# Reading an interface: a designed minibinder against a DUF6879 domain protein

The target is a DUF6879 domain-containing protein from Kitasatospora, and the sequence shown may be one domain of it. The binder is a 94-residue minibinder. Structures and outcomes alike are computed: every result below is a forecast of how binding changes, not a laboratory measurement.

Target sequence: MPLRAPDFATLLRGARRTAAHLELRDSYNYTCDAPTVPLIRETVDRGVVLRRARIVAEPLADAMLSAYCAAGESVRWLPRSQASGIALPGKDFWLIDNRLVLFHWYTDNGAWAGHHFTGDPGAVKLCSAAFEAVWTRSLPHRSLLARPS

Starting design: GKPYNQYKEGDVIYLNVPLKKDPDKAVIAEFELEDGKIKLIISEYDGSEEIELSEEDQKELKELYNKLVNEDLTREEEDEILDKMEEIVNRILA

Computed backbone of the complex, before any changes:
């Protein structure tokens, strides 16, 4: 019997209506992220609403956030100083269809270090509340990299 | 508009399934039509398992799979079929 732990791609392919991604770091090591952009496009093309919010210390000039927007996500950011009153779960997460949470975390260098998914109603409620609190306070992403010469 | 036929023959259909028997848990179900039969793989936190289907479950899932890949479906019709597949997975894992 093959042992195959579910990965992010499998989880996102199972999304039917919504996926919400909360990001807690200022920076990430994207060497493993290139396959994610096509997967996001496929998911949006199926009619799933994808939202991404990143809590950061400073306004973000990040080419990958522009790529996520181009793939069809709604991307927002929130200054960390403005998140002080929000109960956060302490890890980055994907909340799928308001029914499943994939928590994930990173090494100090921003590389993917692990993940855990759960349907626990308490985790879902916490993540849903946290994401929506961030989302309503956050600002739309605007790409500073799209400057004319 | 356009029909929401998001699947085609040969696709693996993925479904996130909250478990009724254990509200703290959910699984990822993968459905593939292989050699005329449905192959169902269930994945949990740390692993996966191929499920041996009864003749009744095989027939039901094959019918639903074929609707998803062959028929022109609205989004609502697609959701109804996926809901039925979720119900069957919960029944199997009960």
């Amino acid at each position: 019997m093959p042992l195959r732990a579910p990965d992010f791609a499998t989880l996102l392919r199972g999304a039917r209506r919504t996926a919400a991604h909360l990001e807690l770091r200022d920076s990430y090591n994207y060497t493993c992220d290139a396959p994610t952009v096509p997967l996001i496009r496929e998911t949006v093309d199926r009619g799933v609403v994808l939202r991404r919010a990143r809590i950061v210390a400073e306004p973000l000039a990040d080419a990958m956030l522009s790529a996520y927007c181009a793939a069809g996500e709604s991307v927002r950011w929130l200054p960390r100083s403005q998140a002080s009153g929000i109960a956060l779960p302490g890890k980055d997460f994907w909340l799928i269809d308001n029914r499943l949470v994939l928590f994930h975390w990173y090494t100090d260098n921003g590389a993917w270090a692990g993940h855990h998914f759960t349907g626990d109603p308490g985790a879902v409620k916490l993540c849903s509340a946290a994401f929506e609190a961030v989302w309503t306070r956050s600002l739309p992403h605007r790409s500073l990299l799209a400057r004319p010469s | 508009g356009k029909p929401y036929n998001q699947y085609k023959e040969g696709d693996v259909i993925y479904l996130n399934v909250p478990l009724k028997k254990d509200p703290d848990k959910a699984v990822i179900a993968e459905f593939e039509l292989e050699d005329g039969k449905i192959k169902l793989i269930i994945s949990e936190y740390d692993g996966s398992e191929e499920i041996e289907l009864s003749e009744e479950d095989q027939k039901e899932l094959k019918e639903l799979y074929n609707k998803l890949v062959n028929e022109d479906l609205t989004r609502e019709e697609e959701d109804e079929i996926l809901d039925k597949m979720e119900e069957i997975v919960n029944r199997i894992l009960a």

In the starting model, the binder's second helix lays acids beside a basic patch on the target: Asp79, Asp83 and Glu86 form salt bridges with Arg16, and some also reach Arg17 or Arg99. The first two strands cover the target's Thr10, Leu11, Arg13, Gly14 and Leu100, with Tyr14, Asn16 and Ile28 prominent. In the loops, Gln6 meets Arg46 and Asp24 lies near Asp120. Each variant changes the best design so far, and replaces it only if predicted to bind better.

## 1. Aspartate 79 to glutamate

Binder Asp79, on helix 2, forms salt bridges with the target's Arg16 and Arg17, and its backbone hydrogen-bonds to Arg16. Assume aspartate 79 to glutamate is introduced. Is binding predicted to drop?

Yes, it is predicted to drop, so the starting design stays. Glu79 keeps both salt bridges and lies against Arg17, but the backbone hydrogen bond goes. As the charge is unchanged, the extra length is the likelier problem.

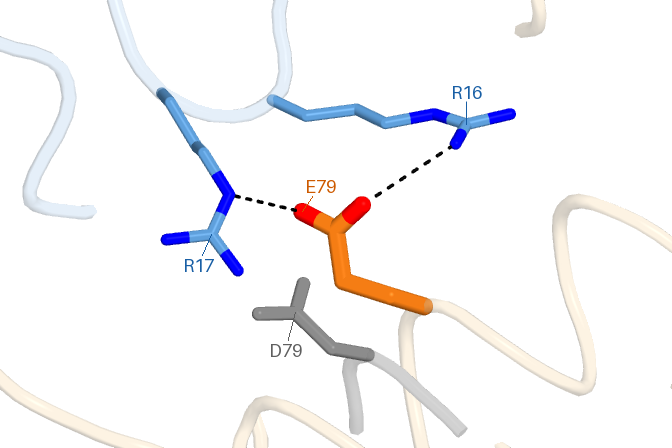
Aspartate 79 to glutamate, with the old side chain gray, the new one orange and the target's Arg16 and Arg17 blue. Here and below, any dashes link polar atoms that lie close in one sampled model; some don't hold up in repeat predictions, and the text doesn't count them.

## 2. Glutamate 86 to histidine

Further along helix 2, binder Glu86 forms salt bridges with the target's Arg16 and Arg99. Rate glutamate 86 to histidine as positive, negative or null for predicted affinity.

Null, most likely, and the substitution is not carried forward. His86 makes only slight contact with the two arginines. The binder also shifts in the model, and Pro18 trades Arg99 for Leu100 and Gly119, which may offset the lost salt bridges.

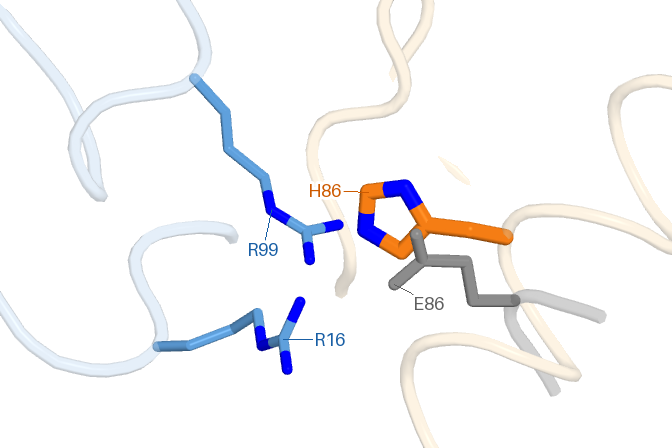
Glutamate 86 to histidine, beside the target's Arg16 and Arg99.

## 3. Glutamine 6 to phenylalanine, with proline 23 to lysine

The side chain of binder Gln6, in a loop, hydrogen-bonds to the backbone of the target's Arg46 and rests against that residue. Pro23, in another loop, only grazes Gly119, Asp120 and Pro121. Describe the predicted binding consequence of changing both.

Decline, and a large one; the best design so far is unchanged. The model gives no trustworthy placement for the pair, so new contacts cannot be read. Phenylalanine cannot make glutamine's side-chain hydrogen bond, which may contribute, but the two substitutions are not separated.

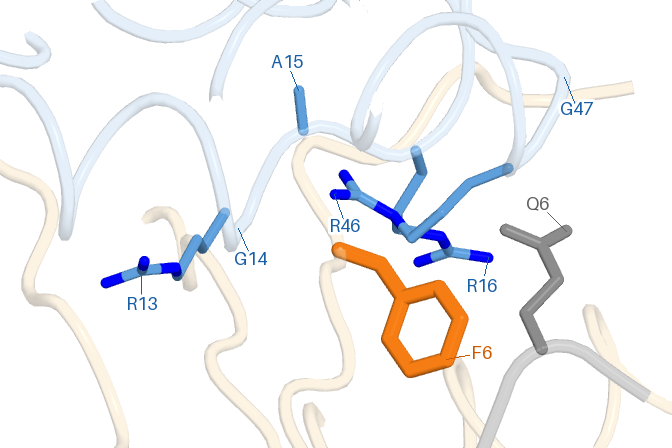
Glutamine 6 to phenylalanine, laid onto the earlier design's pose, near the target's Arg16, Arg46 and Gly47.

## 4. Aspartate 24 to serine

Binder Asp24 sits in a loop. Its backbone hydrogen-bonds to the target's Thr118, while its negative side chain lies close to the target's Asp120. Is aspartate 24 to serine a predicted upgrade?

Yes, an upgrade, and serine 24 is carried forward. The backbone hydrogen bond survives, and Ser24 now rests against Asp120. Removing one of two neighboring negative charges probably eases repulsion.

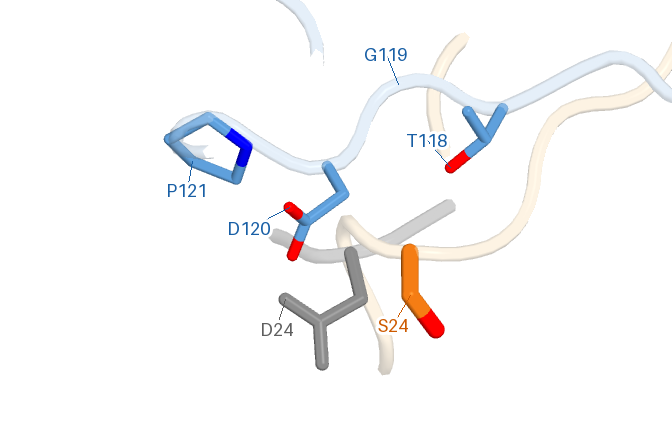
Aspartate 24 to serine, near the target's Thr118, Gly119, Asp120 and Pro121.

## 5. Arginine 75 to lysine, with glutamate 86 to aspartate

On helix 2, the side chain of binder Arg75 hydrogen-bonds to the backbones of the target's Arg16 and Gly47 and lies along Arg17, despite the like charge. Glu86 pairs with Arg16 and Arg99. Is predicted binding impaired by changing both?

Yes, severely impaired, and neither substitution is kept. Lys75 retains only the hydrogen bond to Arg16, and Asp86 only the salt bridge with Arg99. Both new side chains are smaller, which may explain the lost reach, but the blame cannot be divided.

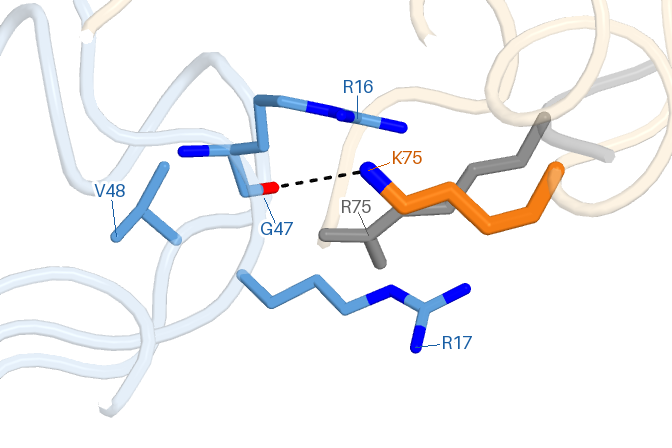
Arginine 75 to lysine, near the target's Arg16, Arg17, Gly47 and Val48.

## 6. Glutamate 76 to aspartate

Binder Glu76, also on helix 2, has only marginal contact with the target's Arg17. Would the glutamate 76 to aspartate variant be predicted to bind better or worse than the best design so far?

Better, and aspartate 76 is carried forward. Asp76 forms a salt bridge with Arg17, although Asp79 loses its backbone hydrogen bond to Arg16. The new pairing of opposite charges is the likely gain.

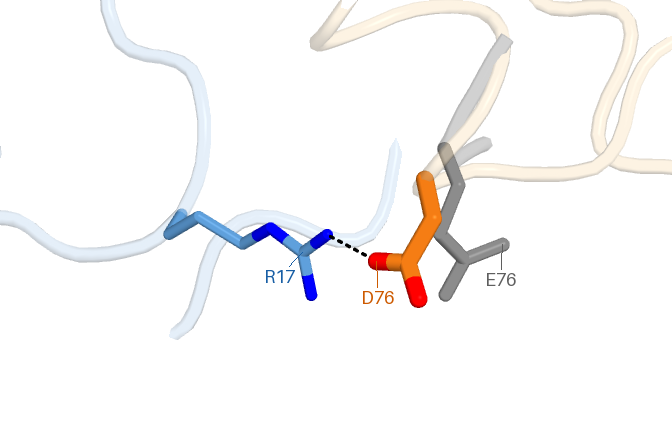
Glutamate 76 to aspartate, beside the target's Arg17.

## 7. Isoleucine 28 to methionine, with leucine 82 to methionine

Binder Ile28, on strand 2, covers the target's Thr10 and Phe117; Leu82, on helix 2, lies against Arg16. Assume both become methionine. Is binding predicted to drop?

Yes, it is predicted to drop, and the best design so far stands. Met28 keeps Thr10 but loses Phe117, while Met82 still covers Arg16. Elsewhere, Tyr4 leaves Arg46 as Gln6 moves onto it. Methionine's greater flexibility may suit this surface less well, though the pair hides which position matters.

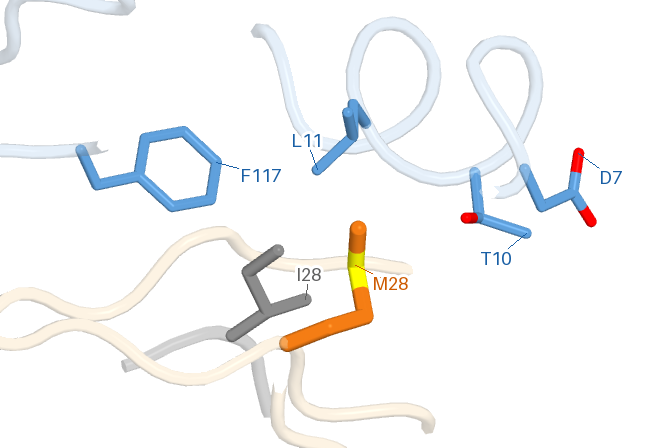
Isoleucine 28 to methionine, near the target's Thr10, Leu11 and Phe117.

## 8. Tyrosine 14 to aspartate, with glutamate 86 to aspartate

Binder Tyr14, on strand 1, spreads over the target's Thr10 and Arg13. Glu86 again pairs with Arg16 and Arg99. Rate the two substitutions together as positive, negative or null for predicted affinity.

Negative, most likely, and strongly so; nothing is carried forward. Asp14 gains a salt bridge with Arg13 but gives up Thr10, and Asp86 gives up Arg16. The new charge pair evidently does not compensate in the prediction, perhaps because the broad aromatic surface is gone.

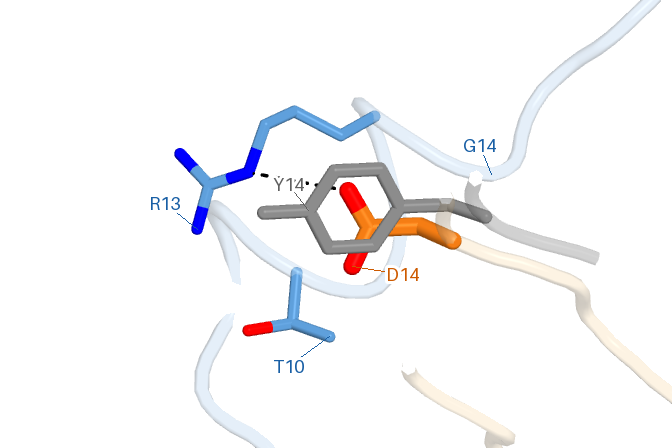
Tyrosine 14 to aspartate, near the target's Thr10, Arg13 and Gly14.

## 9. Tyrosine 14 to glutamine, with proline 23 to methionine

Tyr14 still covers the target's Thr10 and Arg13. Binder Pro23 shares a backbone-to-backbone hydrogen bond with Asp120 and touches Pro121. Describe the predicted binding consequence of this variant.

Decline, so both original residues stay. Met23 preserves its predecessor's contacts, whereas Gln14 touches Arg13 but not Thr10. The loss of the aromatic ring is a plausible cause, though the pairing leaves doubt.

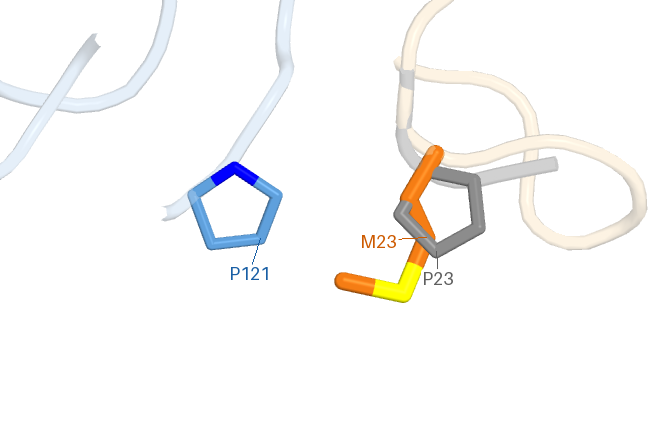
Proline 23 to methionine, beside the target's Pro121.

## 10. Glutamate 44 to leucine

Binder Glu44, on strand 3, has no steady contact with the target. Is glutamate 44 to leucine a predicted upgrade?

No, a marked downgrade, and glutamate 44 stays. The model cannot place this variant reliably, and the original residue has no target contact to lose. The contacts therefore do not explain the result.

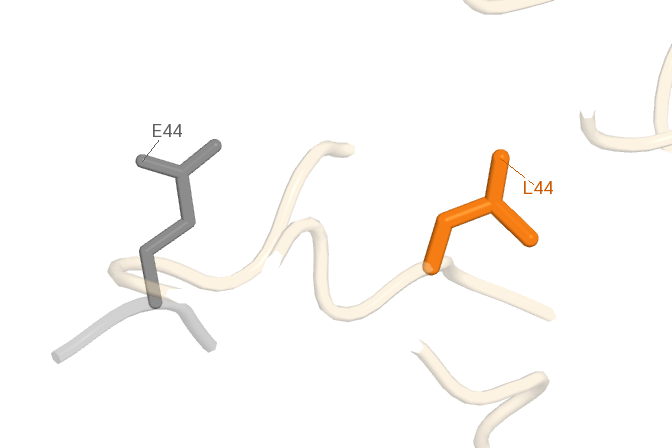
Glutamate 44 to leucine, laid onto the earlier design's pose, with no target residue close enough to be drawn.

## 11. Asparagine 16 to isoleucine, with glutamate 86 to glutamine

On strand 1, the side chain of binder Asn16 hydrogen-bonds to the backbones of the target's Leu11 and Gly14, and its own backbone bonds to Arg99. Glu86 holds Arg16 and Arg99. Is predicted binding impaired by changing both?

Yes, impaired, and the best design so far remains. Ile16 touches Gly14, Ile96 and Leu100 but makes none of asparagine's hydrogen bonds; Gln86 has little hold on either arginine. Lost polar and charged contacts probably outweigh the added greasy surface, with the shares unknown.

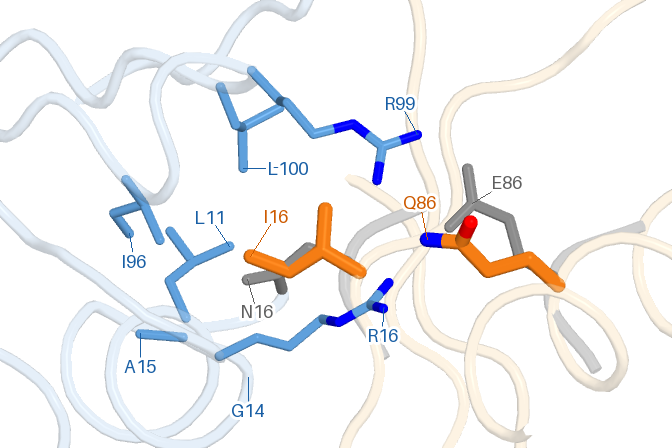
Asparagine 16 to isoleucine with glutamate 86 to glutamine, near the target's Leu11, Gly14, Arg16 and Arg99.

## 12. Leucine 15 to glutamate

Binder Leu15, on strand 1, lies at the fringe of the target's Gly14 and Arg16. Would leucine 15 to glutamate be predicted to bind better or worse than the best design so far?

Neither; about the same, so leucine 15 stays. Glu15 gains a salt bridge with Arg16, while Pro23 loses its contact with Pro121. Arg16 already has acidic partners, so another may add little.

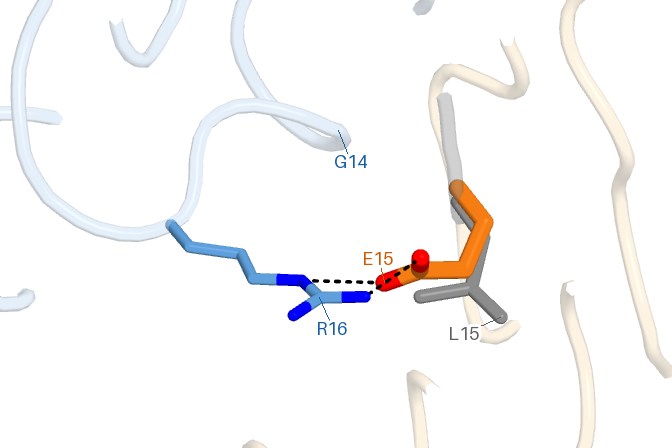
Leucine 15 to glutamate, near the target's Gly14 and Arg16.

## 13. Arginine 75 to tyrosine

Binder Arg75 still hydrogen-bonds through its side chain to the backbones of Arg16 and Gly47 on the target, and lies along Arg17. Assume arginine 75 to tyrosine is introduced, alone this time. Is binding predicted to drop?

Yes, and by a large margin; arginine 75 stays. Tyr75 still covers Arg17 but makes neither hydrogen bond, and neighboring Asp76 loses its salt bridge with Arg17. Losing arginine's polar reach is the likely reason.

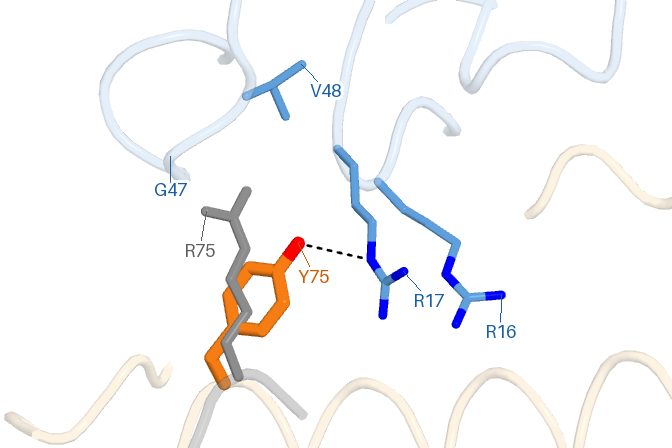
Arginine 75 to tyrosine, near the target's Arg16, Arg17, Gly47 and Val48.

## 14. Proline 18 to isoleucine, with tyrosine 45 to glutamine

Binder Pro18, on strand 1, rests against the target's Arg99. Tyr45, in a loop, lightly touches Asp7, His115 and His116. Rate the two substitutions together as positive, negative or null for predicted affinity.

Positive, most likely, and both are carried forward. Ile18 covers Leu100 as well as Arg99. The side chain of Gln45 hydrogen-bonds to the backbones of His115 and Phe117. Added nonpolar cover and new polar bonds both fit the gain, but neither can claim it alone.

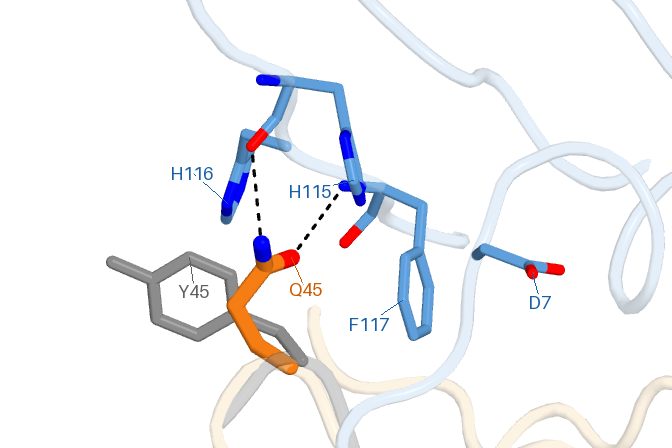
Tyrosine 45 to glutamine, near the target's Asp7, His115, His116 and Phe117.

## 15. Glutamine 6 to glycine, with tyrosine 14 to glutamine

Binder Gln6 now has only slight contact with the target's Arg46, while Tyr14 covers Thr10 and Arg13. Describe the predicted binding consequence of changing both.

Decline, and a steep one, so both residues stay. Gly6 has no steady contact. Gln14 hydrogen-bonds to the backbone of Thr10 and touches Arg13, yet that does not rescue the variant. Loss of tyrosine's ring again fits, but glycine's added flexibility may matter too.

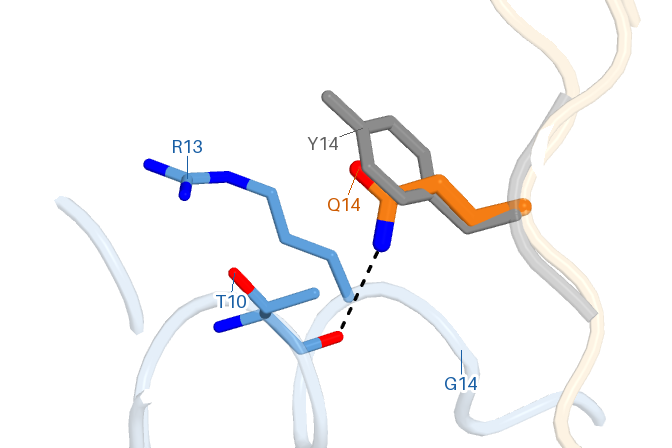
Tyrosine 14 to glutamine, near the target's Thr10, Arg13 and Gly14.

## 16. Glycine 47 to histidine

Binder Gly47, on strand 4, skims the target's Arg4, Ala5 and Pro6. Is glycine 47 to histidine a predicted upgrade?

No, more of a sidegrade, and glycine 47 stays. His47 touches only Pro6, and lightly, while Gln45 loses its hydrogen bond to His115. The larger side chain apparently finds no useful partner.

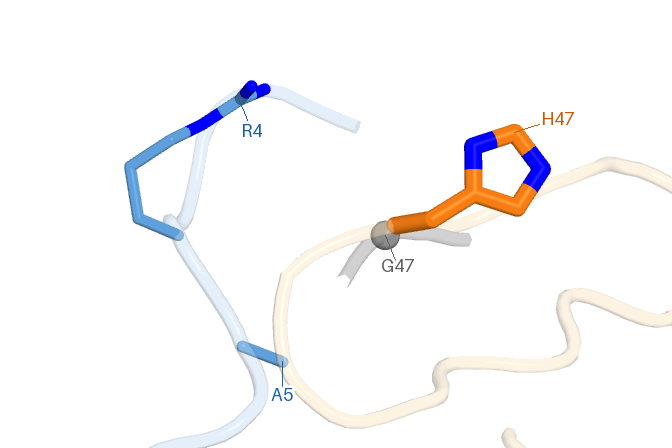
Glycine 47 to histidine, near the target's Arg4 and Ala5.

## 17. Alanine 26 to leucine

Binder Ala26, on strand 2, sits against the target's Phe117. Is predicted binding impaired by alanine 26 to leucine?

Yes, badly impaired, and alanine 26 stays. Leu26 touches more of the target, reaching Leu100, Phe117 and Thr118, but Gln45 loses its bond to His115 and Ser48 its side-chain bond to Arg4. The added bulk probably disturbs a close fit.

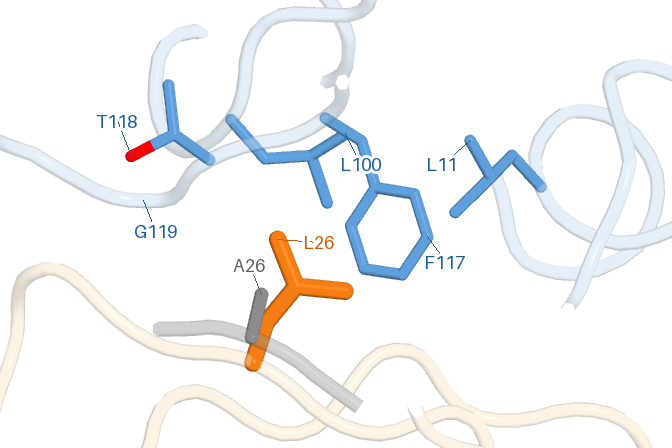
Alanine 26 to leucine, near the target's Leu100, Phe117 and Thr118.

## 18. Asparagine 16 to glutamate, with leucine 82 to alanine

Binder Asn16 bonds to Leu11, Gly14 and Arg99 as before, and Leu82 lies against Arg16. Would changing both be predicted to bind better or worse than the best design so far?

Far worse, and neither substitution is kept. No reliable placement emerges, so the new contacts are unknown. Glutamate's charge and size may suit asparagine's site poorly, and alanine offers less surface than leucine; the two effects cannot be separated.

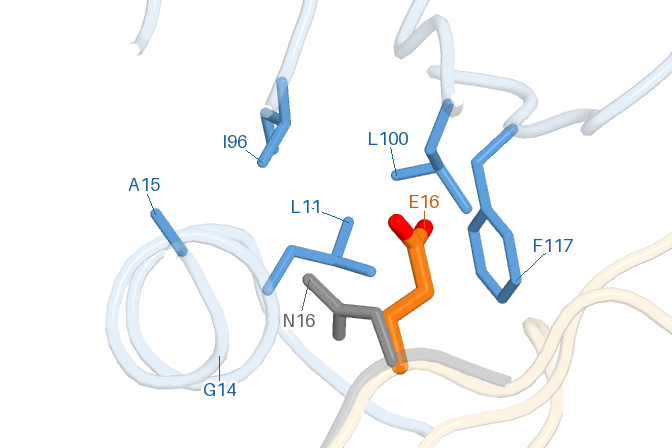
Asparagine 16 to glutamate, laid onto the earlier design's pose, near the target's Leu11, Gly14 and Leu100.

## The final design

The overall best is the variant from section 14, carrying serine 24, aspartate 76, isoleucine 18 and glutamine 45. It is predicted to bind far better than the starting design.

Final design: GKPYNQYKEGDVIYLNVILKKDPSKAVIAEFELEDGKIKLIISEQDGSEEIELSEEDQKELKELYNKLVNEDLTRDEEDEILDKMEEIVNRILA

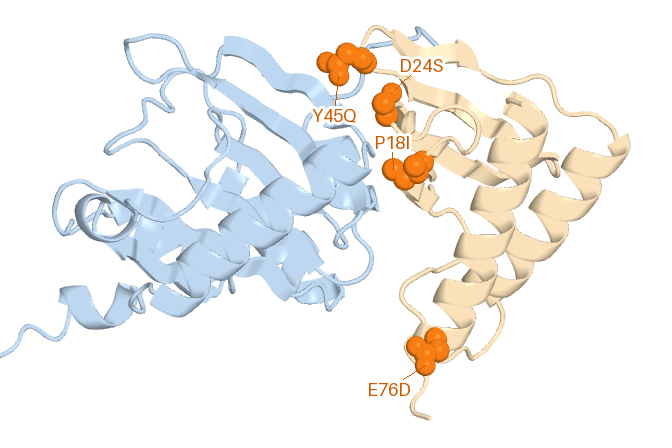
The whole final complex, with the target pale blue, the binder pale orange and the side chains that differ from the start shown as orange spheres.

## What this target wants from a binder

The predictions favor acids on helix 2 facing the target's Arg16, Arg17 and Arg99, with length mattering: aspartate does better than glutamate at both 76 and 79. Position 86 is less clear, since histidine is neutral alone and the other changes there come in losing pairs. Among these acids, arginine 75 is worth keeping for its bonds to the target's backbone.

On the strands, the predictions favor an aromatic residue at 14, asparagine at 16 and small alanine at 26. The evidence at 14 and 16 comes only from paired changes. Isoleucine 18 and glutamine 45 are favored together, and an uncharged residue at 24 avoids crowding the target's Asp120.

What to avoid is extra bulk at 26, loss of arginine 75, and the assumption that a new contact always pays: leucine 26 and aspartate 14 both gain one in variants predicted to be far worse. Glutamate 44 is best left alone too, though its contacts do not say why.